Side-chain swaps in an antibody Fv against a DUF1878 family protein

The target was a DUF1878 family protein from Bacillaceae: MDHLLTRIEKLEYHQTLLMKMIRSAGFEFDRLVITHNLGQPEVEEFLIMCEELNKEMLEQKAEKFIFYAPLFVQFKRRLTPKLDHREVIEACLKQRIFPELMDKLKRNIED

The starting Fv, numbered sequentially along its heavy (H:) and light (L:) chains, was: VH: QVQLQESGPGLVKPSETLSLTCTVSGFSVRIYVLHWVRQAPGKGLEWLGVIGIAGSVNYNTPFTSRLTISVDTSKNQFSLKLSSVTAADTAVYYCARETVSGSLHWGQGTLVTVSS VL: EIVLTQSPDFQSVTPKEKVTITCRASQSTSKLVHWYQQKPDQSPKLLIKHTKTLESGIPSRFSGSGSGTDFTLTINSLEAEDAATYYCQQEEDDRFTFGQGTKLEIK

This is the structural model for those sequences.
């Protein structure tokens, strides 16, 4: 028992050090995962959702639609309440996670 | 590939509660937005309600006092309960998942007859 | 609350004819419509999403158009297997609404 607690405390300390080392671009989404305490299954579900939305976006693009508001509605409807859609879209753009999809979604954010 | 299968008793007595389940295969129910729709014999489609990712529900207005839609993530199932049924509730009941385009992909449906 | 009214309720048609089904929304929204086909004793099947986009595997004789309050499903050169009931559907504020249906029969 004390061994497990000691390991957890060491891992938490190492995580703090790693977060300090990650100050540059390229890790913005991973930072949201850590700071909002998402588990691996939640990240996998998010990526599955993005793959489905990306497929739908490509179909609309092939049909020469320029109207992506329905994708944005579905993105917000399906996003975990742990995350804010504006922060997630920006973080994914910076980390190049589904960048074309996120660019289309970003255009629907009200200023 | 996602499959939806409705199940439950085919016969329910008047004034009792109609109870159905929709079993999902392929993916976790946590990532689905799921609707229930019914169709009385020879009639059109009637939307009953929806349950979203966070477990939030929205019911069609005539059903708000009688309808409960819920999810059990451990069984990968959605449930529908309709209380105080009458013969007017005799219908084929469908579960249907909302796709990312906002359209529906339907289960096979199950007939429920409300009769003494 | 949106009401979708389809026209006609019923039509008996000859194969190879062009068939037009309309769907009228009670209020103008920026929302698009989806069209479903339901054959006897079967579940509805998605034909057209977002007013005009054919679902994968749907024959090109089906097409959709419209905007605002008026939407149209067209079947160019009707075939026997197209005998079915057709529904339009729209979403507003997380609520789904279906048209009352249009039944097509083959003469």
């Amino acid at each position: 028992m004390d061994h497990l607690l000691t390991r957890i405390e060491k891992l938490e300390y190492h995580q703090t050090l790693l977060m300090k080392m990650i100050r540059s671009a390229g890790f913005e989404f991973d930072r949201l995962v850590i700071t909002h305490n998402l588990g691996q299954p939640e990240v996998e579900e998010f990526l599955i959702m993005c793959e489905e939305l990306n497929k739908e976006m490509l179909e609309q693009k092939a049909e020469k639609f320029i109207f992506y508001a329905p994708l944005f509605v579905q993105f917000k409807r399906r996003l975990t309440p742990k995350l804010d859609h504006r922060e997630v879209i920006e973080a994914c753009l910076k980390q190049r996670i589904f960048p074309e999809l996120m660019d289309k979604l970003k255009r629907n954010i009200e200023d | 590939q996602v499959q939806l299968q409705e199940s439950g008793p085919g016969l329910v007595k008047p004034s009792e509660t109609l109870s159905l389940t929709c079993t999902v295969s392929g993916f976790s129910v946590r990532i689905y937005v799921l609707h229930w729709v019914r169709q009385a014999p020879g009639k059109g489609l009637e939307w009953l309600g929806v349950i979203g990712i966070a477990g939030s529900v929205n019911y069609n207005t005539p059903f708000t006092s009688r309808l409960t839609i819920s999810v059990d993530t451990s069984k990968n199932q959605f449930s529908l309960k309709l209380s105080s049924v009458t013969a007017a509730d005799t219908a084929v009941y469908y579960c249907a998942r909302e796709t990312v385009s906002g359209s529906l992909h339907w289960g096979q449906g199950t007939l429920v007859t409300v009769s003494s | 609350e949106i009401v979708l009214t389809q026209s006609p309720d019923f039509q008996s048609v000859t194969p190879k004819e062009k068939v037009t089904i309309t769907c009228r929304a009670s209020q103008s929204t920026s929302k698009l419509v989806h069209w479903y086909q339901q054959k006897p004793d079967q579940s509805p099947k998605l034909l057209i999403k977002h007013t005009k986009t054919l679902e994968s595997g749907i024959p090109s004789r089906f097409s959709g158009s419209g905007s605002g309050t008026d939407f149209t499903l067209t079947i160019n050169s009707l075939e026997a297997e197209d005998a079915a009931t057709y529904y339009c559907q729209q979403e507003e504020d997380d609520r789904f609404t279906f048209g009352q249906g249009t039944k097509l029969e083959i003469k």

All structures and effects here were predicted by computation, and none was measured in an experiment.

1. The first mutant carried H:Val100→Thr in CDR-H3, and the predicted effect was negative relative to the starting Fv, its parent. The valine had rested against the target's Glu52, Leu53, Glu56 and Arg78 (target residues carry no prefix). With threonine, the Fv could not be placed reliably. The side chains are similar in shape, so the likely cost was a hydroxyl where a methyl had been packed.

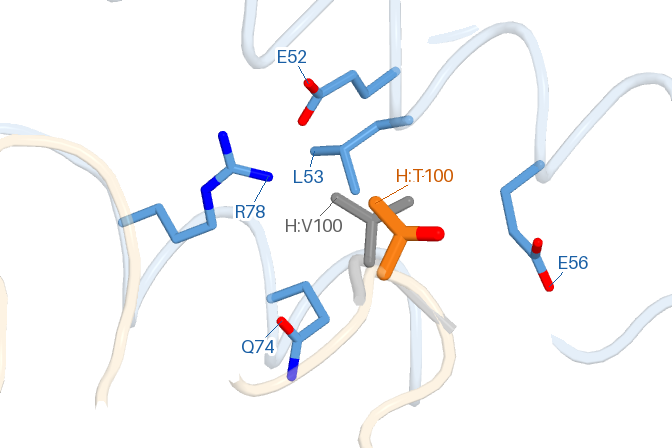
H:Val100→Thr is shown with the old side chain gray, the new one orange, and target Glu52, Leu53, Glu56, Gln74 and Arg78 blue. Here and below, any dashes link polar atoms that lie close in one sampled model; the text counts only contacts that most of the models share.

2. Pairing H:Val100→Gly with L:Leu32→Tyr had a strongly negative predicted effect. Glycine removed the valine's packing surface, while tyrosine enlarged a CDR-L1 residue that had leaned on target Phe67. The modelled complex was uncertain, and either swap could have been responsible.

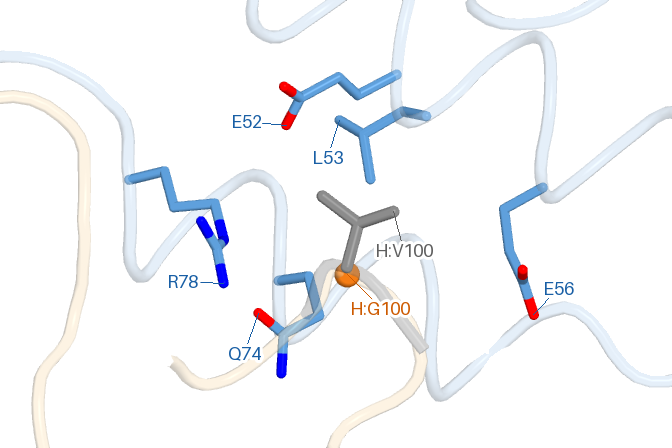
H:Val100→Gly is overlaid on the parent's pose, near target Glu52, Leu53, Glu56 and Arg78.

3. For H:Glu98→Gln with H:Gly102→Thr, both in CDR-H3, the predicted effect was strongly negative. The glutamate had formed a salt bridge with target Arg77 and a hydrogen bond to Gln74, which the glycine only grazed. No dependable arrangement emerged; lost charge and crowding of the loop were both plausible causes.

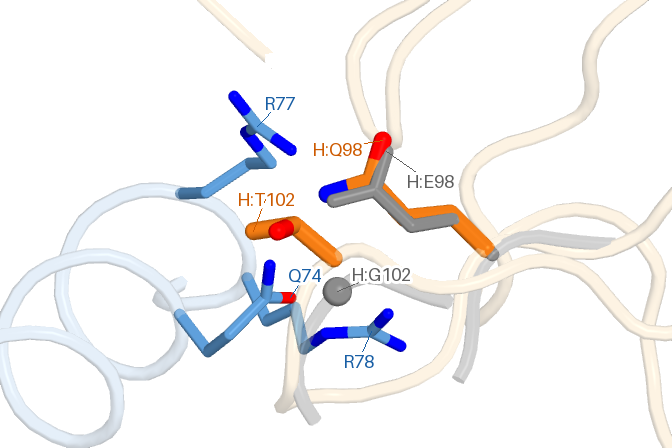
H:Glu98→Gln and H:Gly102→Thr are overlaid on the parent's pose, beside target Gln74, Arg77 and Arg78.

4. H:Ile31→Met in CDR-H1 gave a positive predicted effect, and this mutant became the parent. Isoleucine had packed against target Glu45 alone, whereas methionine also reached Ile48 and made a backbone hydrogen bond to Arg78. Next door, H:Tyr32 settled against Glu52 and Arg78 and hydrogen-bonded to Glu52, although H:Arg30, H:Val33 and H:Glu98 gave up some contact. The longer, unbranched side chain probably seated the loop better on the helix.

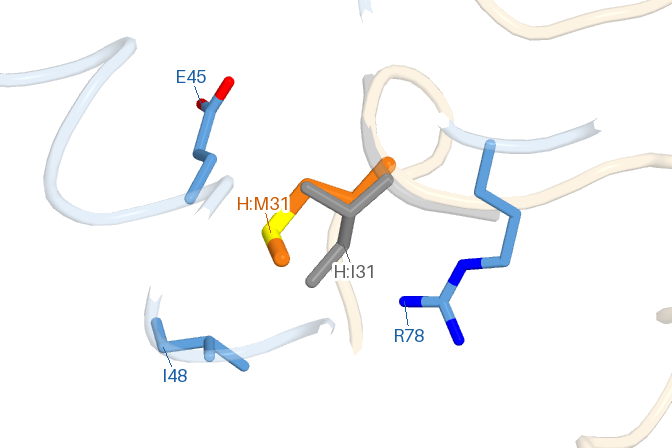
H:Ile31→Met is shown with target Glu45, Ile48 and Arg78.

5. H:Val100→Lys came with L:Asp94→Gly, and the predicted effect was strongly negative. The valine had packed on target Leu53 and Glu56, and the CDR-L3 aspartate had paired with Arg77. The mutant's position was unresolved. Lysine may have fitted poorly against Leu53 despite the nearby glutamates, and glycine could not supply the salt bridge.

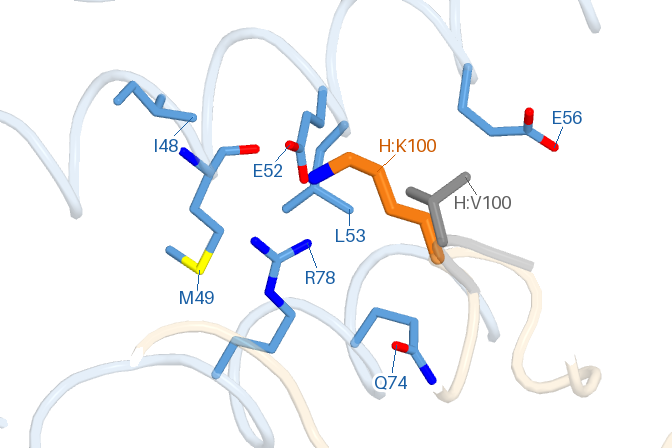
H:Val100→Lys is overlaid on the parent's pose, among target residues including Glu52, Leu53 and Glu56.

6. Together, H:Val50→Trp in CDR-H2 and L:Lys31→Leu in CDR-L1 had a positive predicted effect, and both were kept. The old residues had only skimmed the target. Tryptophan now lay against Arg77, and leucine covered Ala69, Pro70 and Val73, a nonpolar patch that should suit it better than lysine. Contacts also shifted elsewhere, including a retreat of CDR-L2 from Phe67. Neither swap could be credited alone.

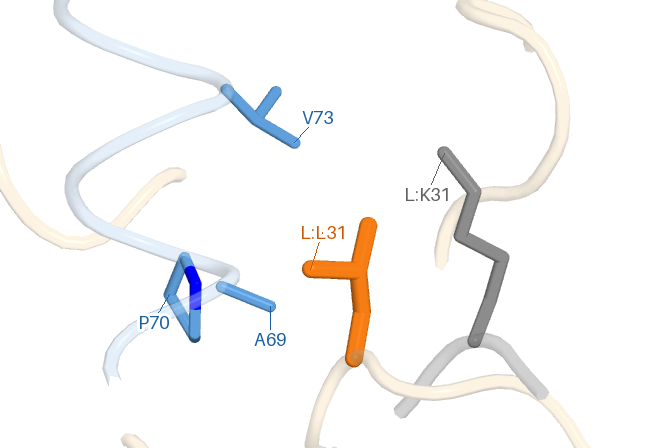
L:Lys31→Leu is shown with target Ala69, Pro70 and Val73.

7. The predicted effect of H:Trp50→Glu was neutral, so the parent kept its tryptophan. Packing against target Arg77 gave way to a salt bridge with it, while L:Glu91 gained packing there and L:Leu31 slipped off Pro70. Arginine offers both a flat face and a positive charge, and from this position either seemed about equally useful.

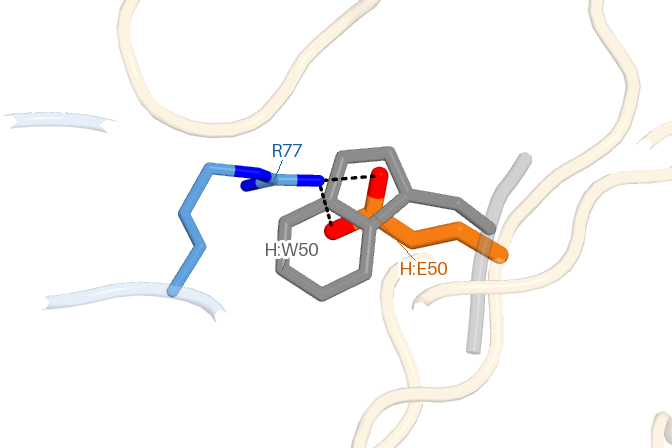
H:Trp50→Glu is shown beside target Arg77.

8. With H:Met31→Gln, the predicted effect was strongly negative. Glutamine still touched target Glu45 and made a backbone hydrogen bond to Arg78, but the packing against Ile48 was gone. Since glutamine is about as long as methionine, this suggested that Ile48 needed a nonpolar partner and that reach alone was insufficient.

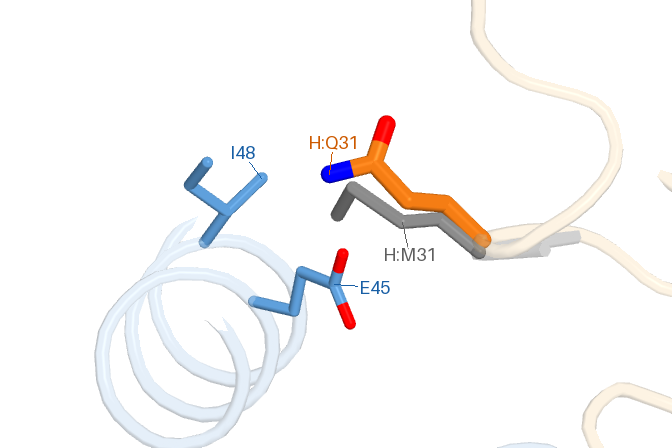
H:Met31→Gln is shown with target Glu45 and Ile48.

9. L:Glu91→Leu in CDR-L3 produced a positive predicted effect and was carried forward. A salt bridge to target Arg77 was replaced by packing against the same residue. With H:Glu98 and L:Asp94 already pairing with that arginine, another carboxylate may have cost more in repulsion and lost hydration than it returned. The gain came despite L:Leu31 leaving Pro70 and L:His50 losing its hydrogen bond to Glu56.

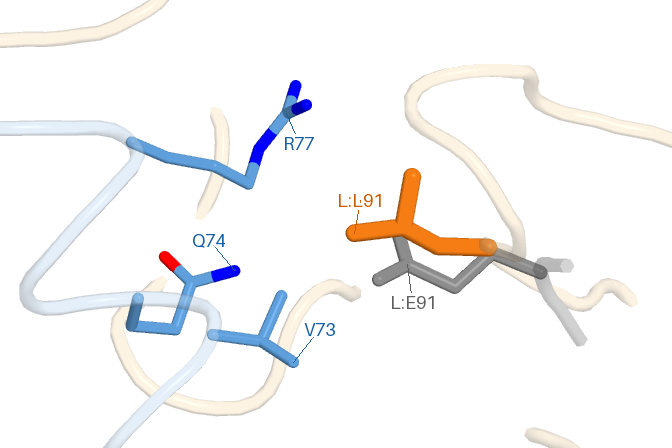
L:Glu91→Leu is shown with target Val73, Gln74 and Arg77.

10. In CDR-L2, L:His50→Asn and L:Thr53→Arg had a positive predicted effect, giving a new parent. Histidine had rested on target Phe67, and asparagine lay against Phe65 instead. Threonine had scarcely reached the target, but arginine packed on Phe65 and formed salt bridges with Glu56 and Glu63, while L:Lys49 lost its own to Glu56. A long cation seemed well matched to this acidic helix face, though the asparagine's share was not isolated.

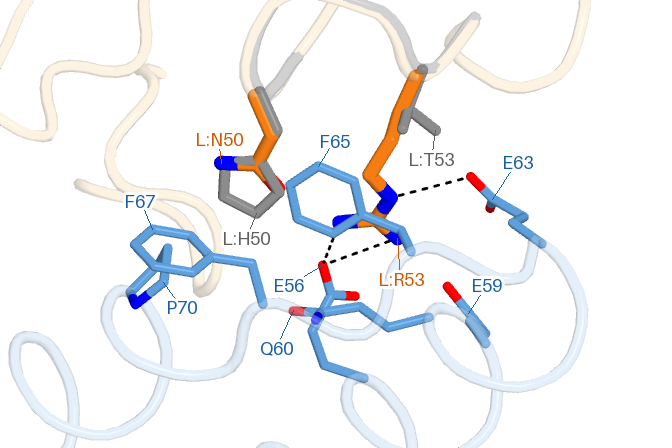
L:His50→Asn and L:Thr53→Arg are shown with target residues including Glu56, Glu63, Phe65 and Phe67.

11. When H:Tyr32→Lys was combined with L:Arg53→Asn, the predicted effect was strongly negative. The swaps removed the ring that had lain against target Glu52 and Arg78 and the charge that had engaged Glu56 and Glu63. Both losses probably mattered, but the complex was too uncertain to show what the new residues did.

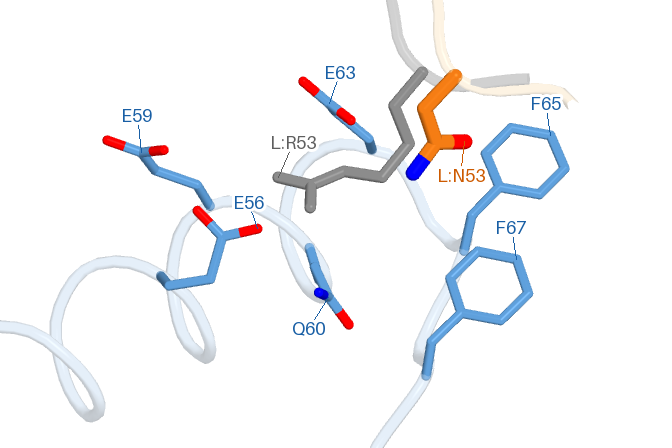
L:Arg53→Asn is shown with target residues including Glu56, Glu63 and Phe65.

12. H:Met31→Asp had a strongly negative predicted effect. Methionine had spanned target Glu45 and Ile48, and with aspartate the Fv found no convincing placement. A short carboxylate would be expected to repel Glu45 and offer little to Ile48, in keeping with the glutamine result.

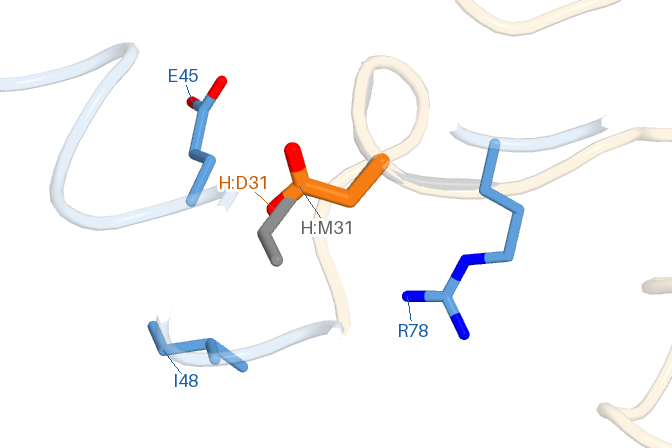
H:Met31→Asp is overlaid on the parent's pose, near target Glu45, Ile48 and Arg78.

13. For H:Ile53→Trp with H:Gly102→Tyr, the predicted effect was strongly negative. The CDR-H2 isoleucine had fitted against target Arg78 and Leu79, and the glycine had just brushed Gln74. Either ring may have been too bulky, although no trustworthy structure was available to show a clash.

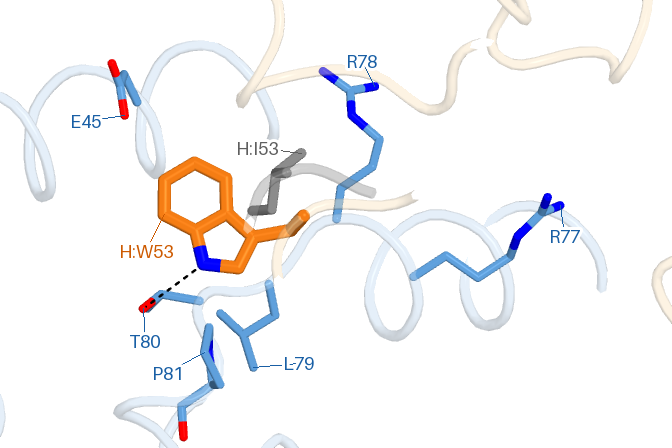
H:Ile53→Trp is shown with target residues including Arg78, Leu79 and Pro81.

14. L:Leu32→Phe was neutral in its predicted effect, and leucine stayed. Phenylalanine preserved the packing on target Phe67 and Pro70 and extended it to Phe65. The contacts did not explain why this brought no gain.

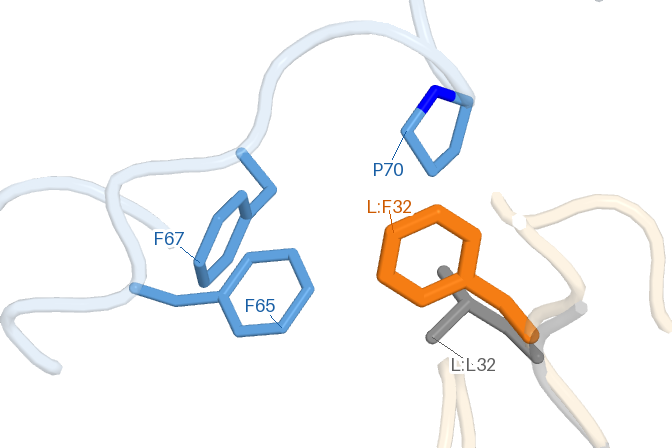
L:Leu32→Phe is shown with target Phe65, Phe67 and Pro70.

15. The predicted effect of L:Arg53→Gln was negative. Glutamine stayed against target Phe65 and hydrogen-bonded to Gln60 and Glu63, but could not replace the arginine's salt bridges. L:Lys49 paired with Glu56 again and H:Val100 regained Glu52, without making up the difference. This single swap suggested that the arginine's charge mattered.

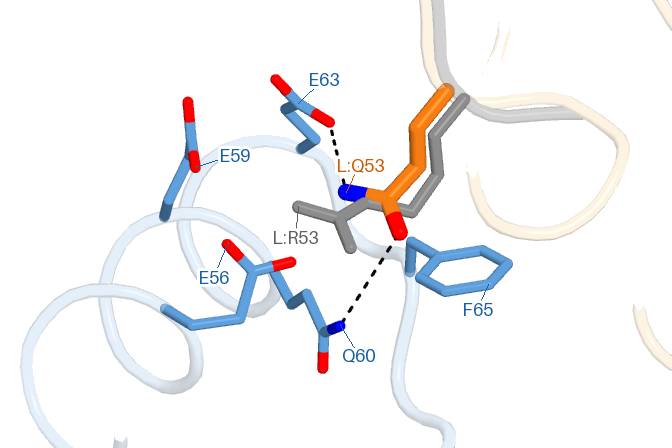
L:Arg53→Gln is shown with target Glu56, Glu59, Gln60, Glu63 and Phe65.

The best design was mutant 10, which was predicted to be far better than the start. It carried H:Ile31→Met, H:Val50→Trp, L:Lys31→Leu, L:His50→Asn, L:Thr53→Arg and L:Glu91→Leu, and its interface was modelled with confidence.

Its sequence was: VH: QVQLQESGPGLVKPSETLSLTCTVSGFSVRMYVLHWVRQAPGKGLEWLGWIGIAGSVNYNTPFTSRLTISVDTSKNQFSLKLSSVTAADTAVYYCARETVSGSLHWGQGTLVTVSS VL: EIVLTQSPDFQSVTPKEKVTITCRASQSTSLLVHWYQQKPDQSPKLLIKNTKRLESGIPSRFSGSGSGTDFTLTINSLEAEDAATYYCQQLEDDRFTFGQGTKLEIK

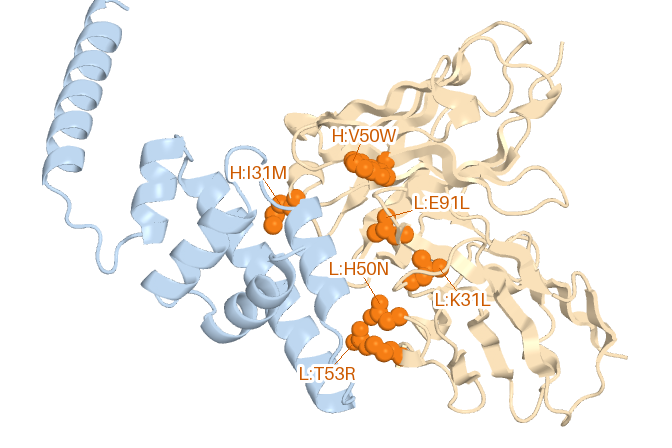
The final complex is shown with the target pale blue, the Fv pale orange and the side chains that differ from the start as orange spheres.

Along the target's acidic helix, the predictions favored nonpolar side chains where Ile48 and Leu53 lay among the glutamates: methionine at H:31 and valine at H:100. H:Tyr32 engaged Glu52 between them, and arginines flanked them, H:Arg30 at Glu45 and L:Arg53 at Glu56 and Glu63.

Around target Arg77, they favored a mixture of charge and packing, with acids at H:98 and L:94 but leucine at L:91. H:Ile53 covered Arg78 and Leu79, and either leucine or phenylalanine at L:32 suited Phe67 and Pro70. The case for H:Trp50 and L:Leu31 was weaker, since they arrived together and neither was among the final design's main contacts.

The clearest things to avoid, by these predictions, were polar or charged residues at H:31 and H:100 and loss of the positive charge at L:53. Mutants that enlarged H:Gly102 or H:Ile53, or replaced H:Tyr32, H:Glu98 or L:Asp94, also fared poorly, though each of those swaps was seen only alongside another.